# Substitutions at the interface of a nanobody and CyaY

The target is the iron-sulfur cluster assembly protein CyaY from Burkholderiales: MTDLEFLNLAELLLRHVEASCDRFNDETDADIDAQRAGGMVTLSFANGSQIVLNQQKPLHEMWLAAKSGGYHFKWQEGAWTDTKGQGEMLQILSREASAQSGLSLAF

The starting binder is a nanobody, numbered sequentially along its chain: EVQLVESGGGLVQAGESLRLSCAASGSISDYYSIGWYRQPPGKQREGVAAIIFDEYPLYAESVKGRFAISKANAKNTVYLQMNSLRPEDTAVYYCKVITAGRAYWGQGTQVTVSS

Predicted starting complex, target first:
Amino acid sequence: MTDLEFLNLAELLLRHVEASCDRFNDETDADIDAQRAGGMVTLSFANGSQIVLNQQKPLHEMWLAAKSGGYHFKWQEGAWTDTKGQGEMLQILSREASAQSGLSLAF
Amino acid sequence: EVQLVESGGGLVQAGESLRLSCAASGSISDYYSIGWYRQPPGKQREGVAAIIFDEYPLYAESVKGRFAISKANAKNTVYLQMNSLRPEDTAVYYCKVITAGRAYWGQGTQVTVSS
């Protein structure tokens, strides 16, 4: 994976996360504030908790920090896959955002 | 539940072309990824090409410039155009979808390239 391929895939994921939050706010009472700063997106929930997603270009990793803990993902076999084998990035994000919002959210 | 049907495999001579098709039961615009994997004889399965979030094509280095992935969203079908085929491209080619945290595979189609 080249740096350019990494940056393109990372950008695509972050844009998908932002679009998903817009959809949740339109369709539910989630009220998730998604703020973008370059290679980072911060999700702020109504209860004051946050989830942070950011790219780690030197490692070709995406990182996720949620209330329950931190996760690192590599691009493997068509998806961002947790380096400790805990699952796919959007599935983990969906689980954590659901817990922190109290709603059933699917990114 | 996603069902995938591959077609278009066969026997060709080196330098010739083939086009593979993968028809999906669901809307391909909604998939995390849809693409092609191959298993060469006696080797582990490897990624070939995929479309990510219905937008970004990604290729294995060994096929860049020779293979092109494309889609017809109205037909829920993804294509792999394979040009300048080489004997090392001989493999079973599988269509794979990732959606909602699950991976779905087709049954595979054989591509054999003779020298």

The site joins a helical face of CyaY, bearing Leu9, Leu12, Leu13 and His16, to the neighbouring Trp75 and Leu90 and a loop containing Glu77 and Gly78. The binder's CDR2 lies mainly against the helix, while CDR1, CDR3 and the framework reach the loop. All structures and binding effects described here come from computation, not measurement. Each variant is compared with the reference, the best design up to that point.

## Tyr32 to Phe, Ser33 to Thr and Phe53 to Leu

In CDR1, Tyr32 packs against target Trp75, Ala79 and Leu90 and hydrogen-bonds to Glu88 and the Trp80 backbone, while Ser33 bonds to the target's Gly78 backbone. In CDR2, Phe53 covers target Leu12, Leu13, His16 and Leu90. Predicted affinity decreases sharply. No reliable binding orientation emerges, so the loss cannot be traced to one substitution.

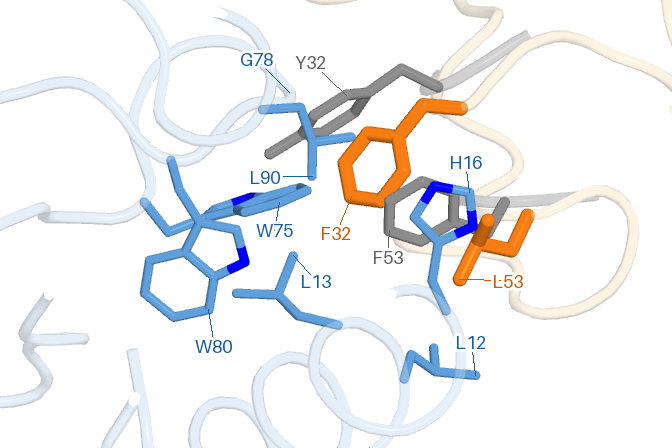
Tyr32 to Phe and Phe53 to Leu near target Leu12, His16 and Leu90, with old side chains gray, new ones orange and target residues blue. Each close-up shows one of several predicted models, with close polar atoms joined by dashes; the text goes by what most predictions agree on, which may be fewer bonds.

## Ile52 to Leu, Ile98 to Leu and Gly101 to Leu

Binder Ile52 rests on target Leu9 and Trp75. In CDR3, Ile98 meets target Gly78 and Gly101 grazes Gln91. The variant scores far below the reference and cannot be placed with confidence. Leucine branches differently from isoleucine and is much larger than glycine, so poor fit is plausible.

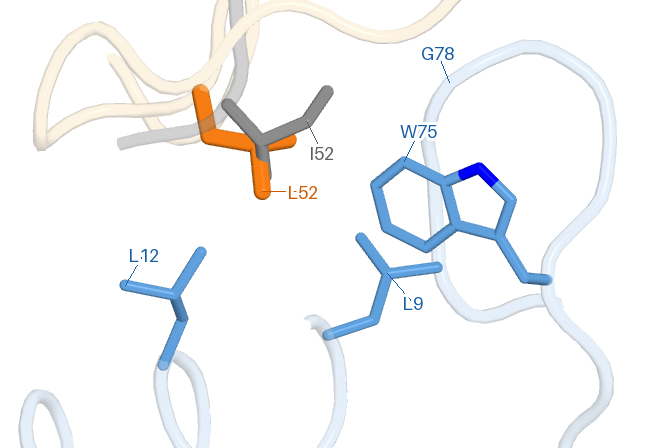
Ile52 to Leu beside target Leu9, Leu12 and Trp75.

## Ile52 to Thr, Tyr56 to Phe and Gly101 to Asn

Along with binder Ile52 and Gly101, this variant alters Tyr56 in CDR2, which lies along target Leu9 and Leu12 and hydrogen-bonds to Asn8. The modelled interface deteriorates severely, leaving no dependable complex. Lost hydrophobic surface at 52 and the missing hydroxyl at 56 could both contribute.

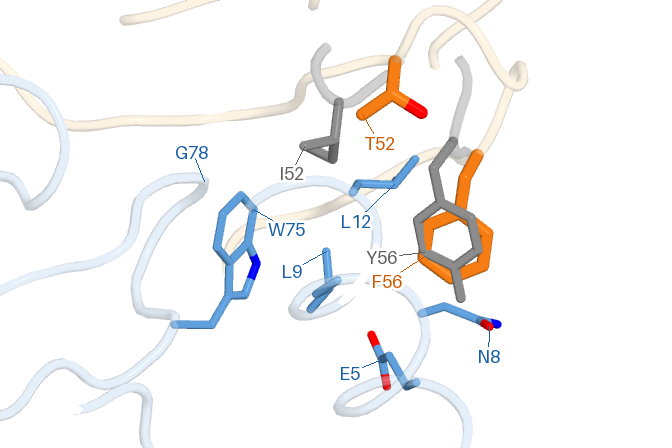
Tyr56 to Phe and Ile52 to Thr near target Asn8, Leu9 and Trp75.

## Phe53 to Gly, Thr99 to Leu and Ala100 to Arg

Binder Phe53 covers the target helix, whereas in CDR3 Thr99 has no stable partner and Ala100 only brushes target Gln91. Predicted affinity decreases. Gly53 and Leu99 make no lasting contact, and Arg100 reaches target Ala106 and Phe107, close to the like-charged Arg23. Binder Tyr32 shifts toward target Leu13 and His16, losing its Glu88 hydrogen bond. The hydroxyl may suit this greasier setting poorly.

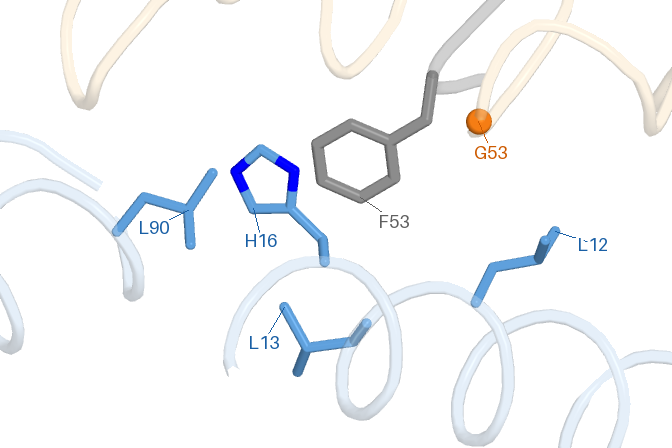
Phe53 to Gly opposite target Leu12, Leu13, His16 and Leu90.

## Tyr32 to Phe, Phe53 to Ser and Tyr56 to Leu

These three binder rings together span the target surface from Asn8 to Leu90. The variant falls far below the reference in score, with its position unresolved. Removing two rings at once probably leaves too little cover for the helix's leucines.

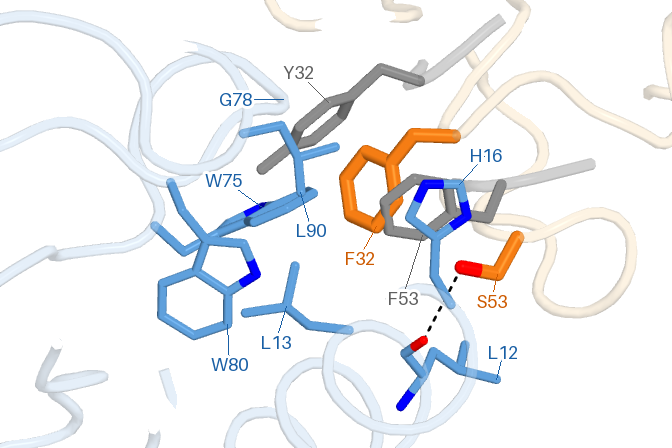
Tyr32 to Phe and Phe53 to Ser near target Leu12, Trp75 and Leu90.

## Tyr32 to Phe, Ala100 to Arg and Ala103 to Ser

Binder Tyr32 holds its hydrogen bonds to target Trp80 and Glu88, Ala100 skims Gln91, and Ala103 in CDR3 has no regular partner. Predicted affinity increases, and this variant becomes the reference. Phe32 packs against target His16 and Leu90, while binder Phe53 releases Leu13 and Leu90. Arg100 lies on target Ala106 and Phe107 and bonds to the latter's backbone, which may offset its proximity to Arg23. Ser103 makes no steady contact, but the binder's Gly101 backbone bonds to target Gln91. No single substitution can be credited.

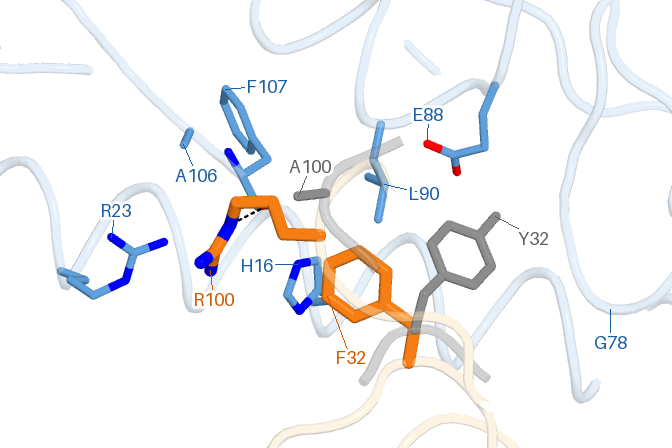
Tyr32 to Phe and Ala100 to Arg near target His16, Arg23, Leu90 and Phe107.

## Ile98 to Val

Binder Ile98 sits against Gly78 in the target loop. With valine, the modelled interface improves, and the substitution is carried forward. Val98 touches both target Gly78 and Ala79, binder Ser33 now packs against Gly78, and framework Arg45 gains a salt bridge to target Glu77. Removing one methyl group apparently lets the loop settle closer.

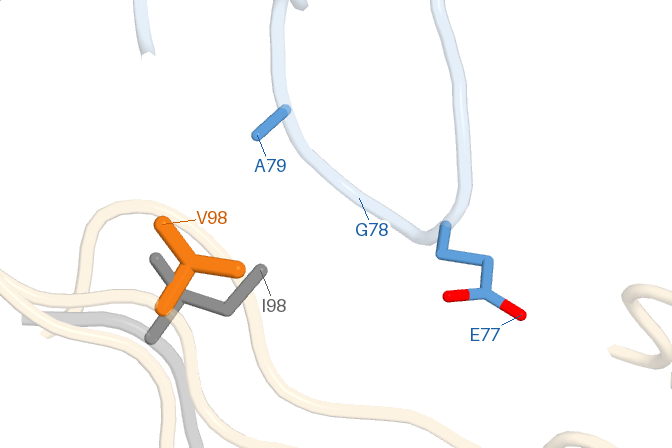
Ile98 to Val beside target Glu77, Gly78 and Ala79.

## Tyr56 to Gln, Arg100 to Ile and Gly101 to Lys

Binder Tyr56 lines the target helix, Arg100 bonds to the target's Phe107 backbone, and Gly101 lies at the edge of Gln91. Predicted affinity decreases steeply, and no credible complex forms. The variant weakens two separate parts of the site, either of which might explain this.

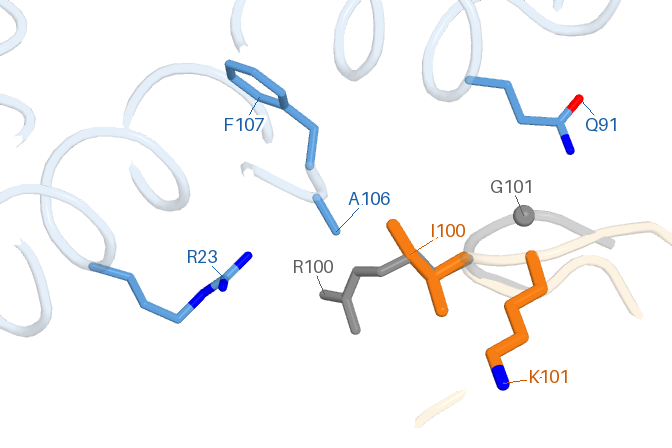
Arg100 to Ile and Gly101 to Lys, laid onto the reference pose near target Arg23, Gln91 and Phe107.

## Arg100 to Val, Gly101 to Tyr and Arg102 to Gln

Of these consecutive CDR3 residues, Arg100 engages target Phe107, Gly101 grazes Gln91 and Arg102 lacks a stable partner. The variant scores far below the reference. Val100 packs against target Ala106 without the backbone hydrogen bond, and Tyr101 and Gln102 merely brush Gln91. Relieving the repulsion from target Arg23 seemingly does not compensate.

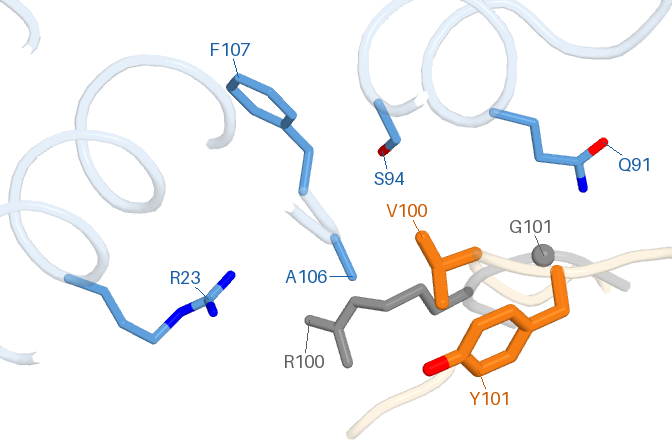
Arg100 to Val and Gly101 to Tyr near target Arg23, Gln91 and Ala106.

## Phe53 to Ser, Leu58 to Val and Tyr59 to Phe

In CDR2, Phe53 contacts target Leu12 and His16, Leu58 contacts Glu5, Leu9 and Trp75, and Tyr59 skims Glu5. The modelled interface deteriorates greatly. Ser53 keeps only Leu12, Val58 only Trp75, and Phe59 no steady contact. The binder shifts, and its Ser33 and Tyr37 lose their hydrogen bonds to target Gly78, suggesting that CDR2 packing helps align the distant loop.

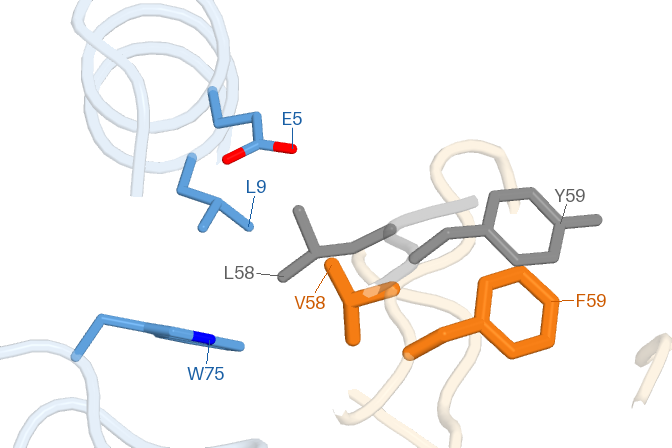
Leu58 to Val and Tyr59 to Phe near target Glu5, Leu9 and Trp75.

## Ile28 to Leu, Phe53 to Thr and Arg100 to Gly

Ile28 in CDR1 has no consistent partner, while binder Phe53 meets the target helix and Arg100 its C-terminus. A large decrease in predicted affinity follows. Leu28 stays unengaged, Thr53 retains only target Leu12, and Gly100 hardly reaches Ala106 and Phe107. Binder Arg45 also loses its bridge to target Glu77, so the cost may be spread across the site.

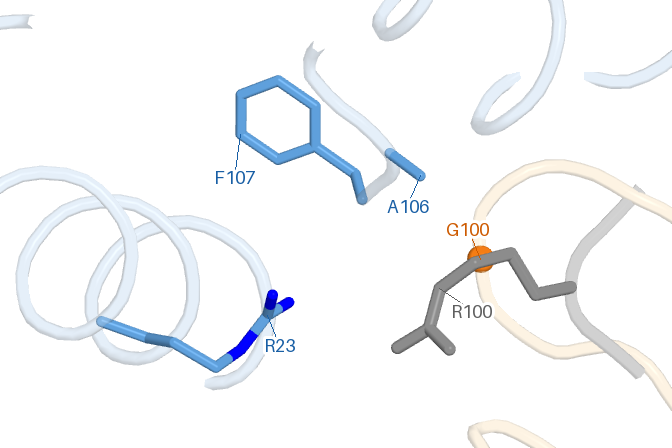
Arg100 to Gly near target Arg23, Ala106 and Phe107.

## Phe32 to Ile, Ser33 to Gln and Glu55 to Ala

Binder Phe32 packs against target His16 and Leu90, Ser33 bonds to Gly78, and Glu55 in CDR2 touches Leu12 and pairs with Arg15. The variant scores far below the reference, with no trustworthy placement. Losing a ring and a salt bridge while crowding the loop is a likely cause.

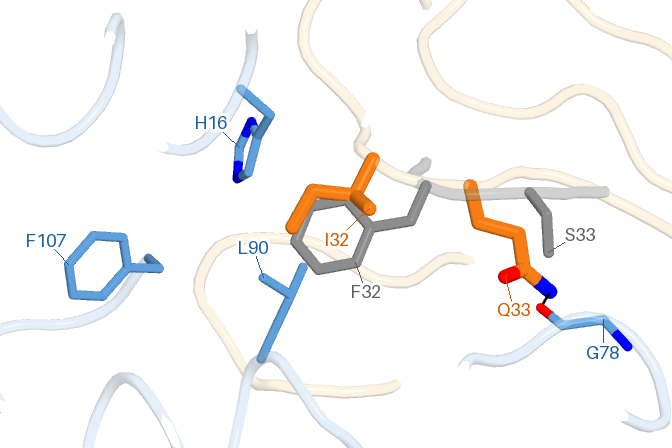
Phe32 to Ile and Ser33 to Gln near target His16, Gly78 and Leu90.

## Phe53 to Gly, Pro57 to Ile and Arg102 to Gln

Binder Phe53 rests on target Leu12 and His16, whereas Pro57 in CDR2 and Arg102 make no stable contact. Predicted affinity increases, and all three substitutions enter the reference. Gly53 only grazes target Leu12, Gln102 grazes Gln91, and Ile57 has no partner. Binder Phe32, however, adds target Leu12, Leu13 and Trp75, although binder Lys64 and Lys96 lose their bridges to target Glu5 and Glu77.

Phe32 may be filling the room vacated at 53. Gly53 earlier accompanied a decrease when residue 32 was tyrosine, so its value seems to depend on context, and it is not isolated here.

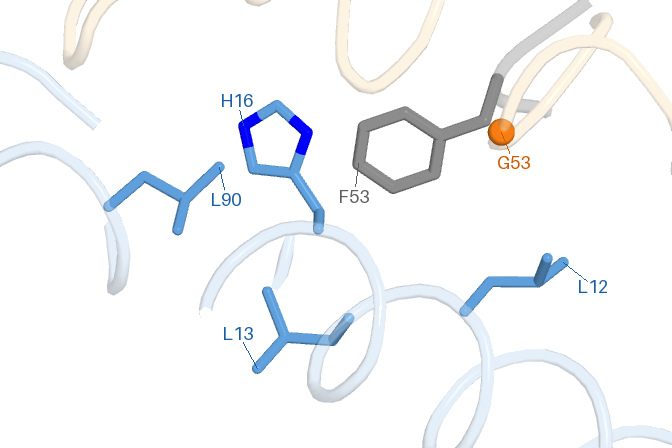
Phe53 to Gly opposite target Leu12, Leu13, His16 and Leu90.

## Phe32 to Ser, Ser33 to Gln and Ile52 to Trp

Binder Phe32 now occupies a hydrophobic patch between the target helix and Trp75, Trp80 and Leu90. Ser33 adjoins target Gly78, and Ile52 contacts Leu9, Leu12 and Trp75. The modelled interface deteriorates drastically, and the binder's position becomes uncertain. Serine probably leaves the patch empty, while the larger replacements may crowd its borders.

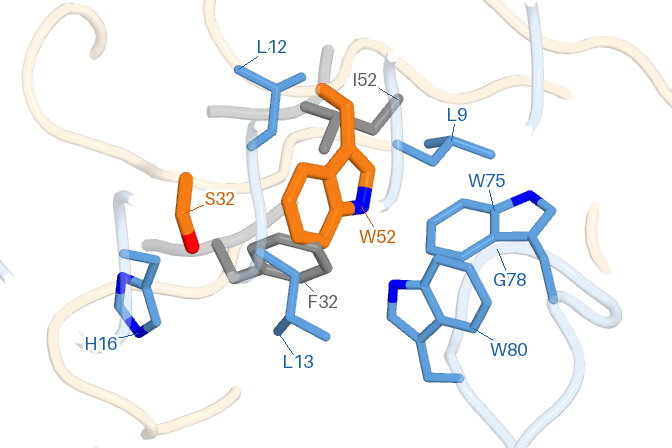
Ile52 to Trp and Phe32 to Ser near target Leu9, Leu12 and Trp75.

## Lys96 to Met

Lys96 in CDR3 bonds to the target's Glu77 backbone and forms a salt bridge with Glu88. Predicted affinity decreases sharply. Met96 scarcely reaches target Glu77 and Gly78, and binder Ser103 and Trp105 lose their respective contacts with Glu88 and Glu77. Methionine is similar in length but uncharged, which points to the ammonium group as the anchor in this acidic region.

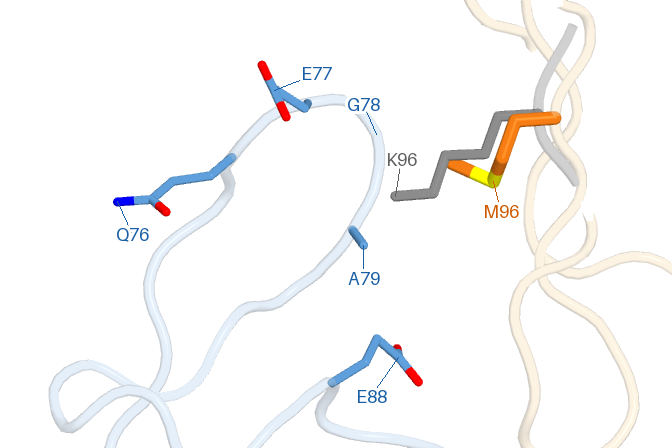
Lys96 to Met near target Glu77, Gly78 and Glu88.

## Ser33 to Thr

Binder Ser33 both touches target Gly78 and hydrogen-bonds to its backbone. The threonine variant scores below the reference. The hydrogen bond survives, but binder Phe32 loses target Trp75 and Trp80, and Leu58 trades Leu9 for Glu5. The added methyl group may disturb the seating of the adjacent ring.

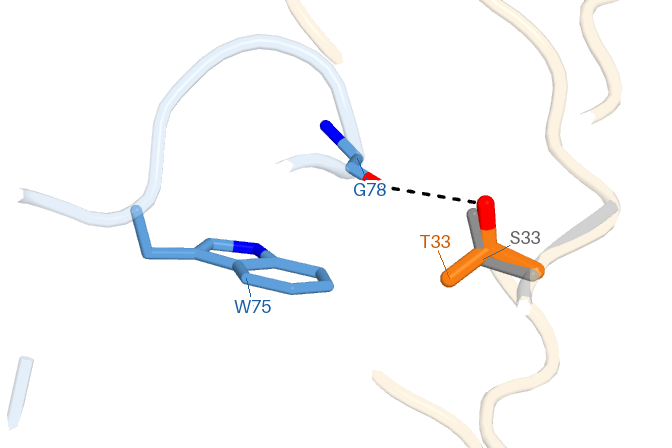
Ser33 to Thr beside target Trp75 and Gly78.

## Tyr31 to Phe, Leu58 to Ile and Arg100 to Lys

Tyr31 in CDR1 brushes target His16, binder Leu58 packs against Leu9, and Arg100 lies near Arg23. The modelled interface deteriorates. Phe31 has no steady contact, Ile58 only skims target Trp75, and Lys100 only skims Ala106 and Phe107. Binder Phe32 also loses target Leu12, so these conservative substitutions appear to loosen packing on the helix.

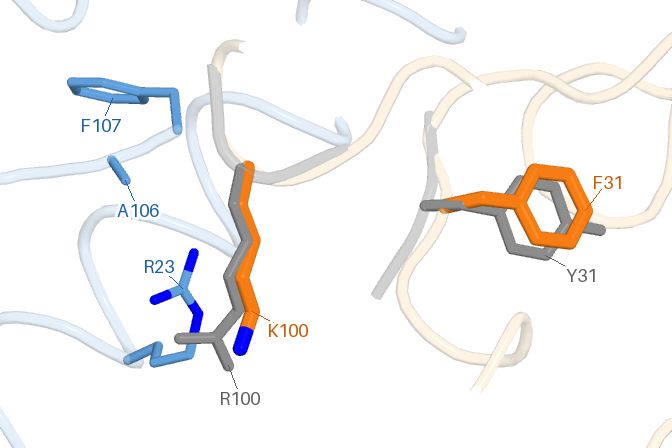
Arg100 to Lys and Tyr31 to Phe, with target Arg23, Ala106 and Phe107.

## Tyr31 to Phe, Ser33 to Thr and Ile34 to Leu

Within CDR1, Tyr31 grazes target His16, Ser33 binds Gly78 and Ile34 has no stable partner. Predicted affinity decreases. Thr33 preserves both interactions with Gly78, and neither Phe31 nor Leu34 engages the target. The contacts explain little, although the result agrees with that of Thr33 alone.

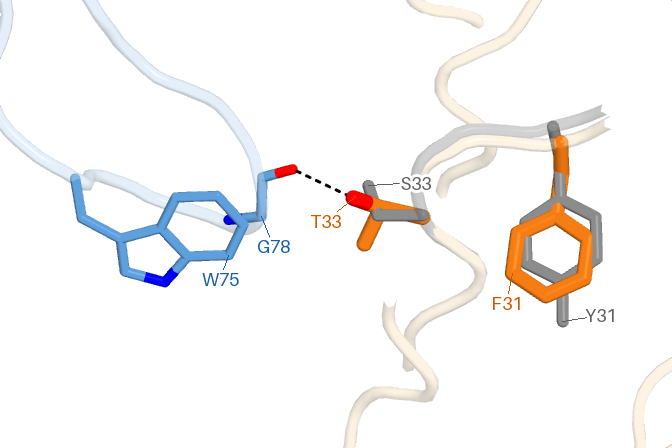
Ser33 to Thr and Tyr31 to Phe, with target Trp75 and Gly78.

## Lys96 to Arg, Gly101 to Leu and Gln102 to Asp

Binder Lys96 links target Glu77 and Glu88, Gly101 lies lightly against Leu90, Gln91, Ser94 and the C-terminus, and Gln102 brushes Gln91. The variant scores far below the reference and yields no convincing complex. Arginine keeps the charge but may not fit, and leucine may crowd position 101. The effects cannot be separated.

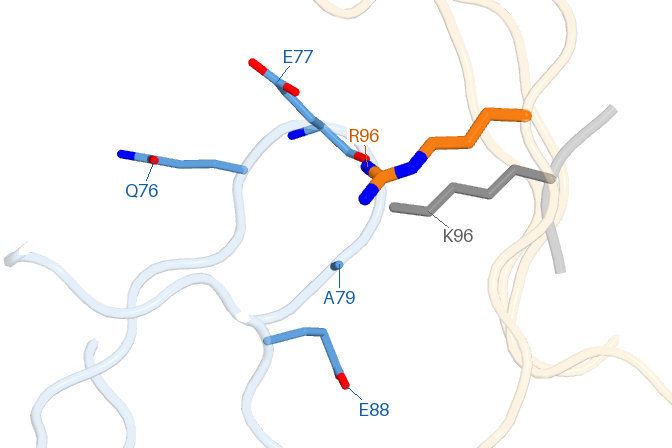
Lys96 to Arg near target Glu77, Ala79 and Glu88.

## The final design and the preferences of CyaY

The best design scores far above the start and has a confidently modelled interface. It carries Tyr32 to Phe, Phe53 to Gly, Pro57 to Ile, Ile98 to Val, Ala100 to Arg, Arg102 to Gln and Ala103 to Ser.

Its sequence is: EVQLVESGGGLVQAGESLRLSCAASGSISDYFSIGWYRQPPGKQREGVAAIIGDEYILYAESVKGRFAISKANAKNTVYLQMNSLRPEDTAVYYCKVVTRGQSYWGQGTQVTVSS

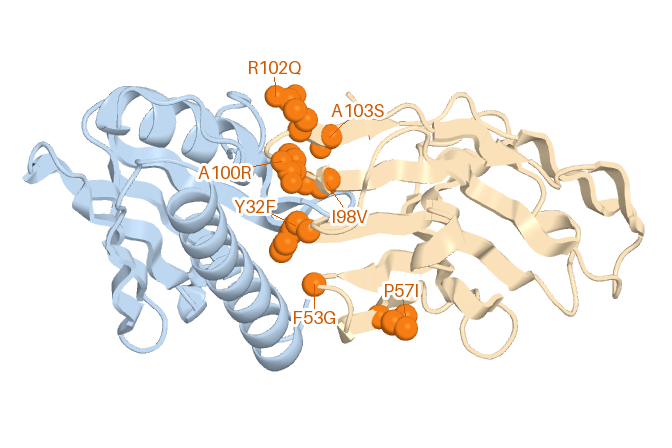
The final complex, with the target pale blue, the binder pale orange and substituted side chains as orange spheres.

The predictions favor a hydrophobic centre. Binder Phe32, with a glycine nearby at 53, covers target Leu12, Leu13, His16, Trp75, Trp80 and Leu90, while binder Ile52, Tyr56 and Leu58 cover the helix around Leu9. At the target's Gly78, they favor compact partners, Ser33 and Val98, with framework Tyr37 supplying a further backbone hydrogen bond.

Complementary charges surround this centre. Binder Lys96 and Arg45 pair with target Glu88 and Glu77, and binder Glu55 and Asp30 with target Arg15 and Arg23. Binder Ser103 also bonds to Glu88. Arg100 persists despite the nearby like charge, but its own contribution is never isolated.

Single substitutions argue most clearly against removing the charge at binder position 96 or adding bulk at 33 and 98. Evidence from combined substitutions is weaker, but it favors keeping the rings at 32 and 56, the isoleucine at 52 and the glycine at 101.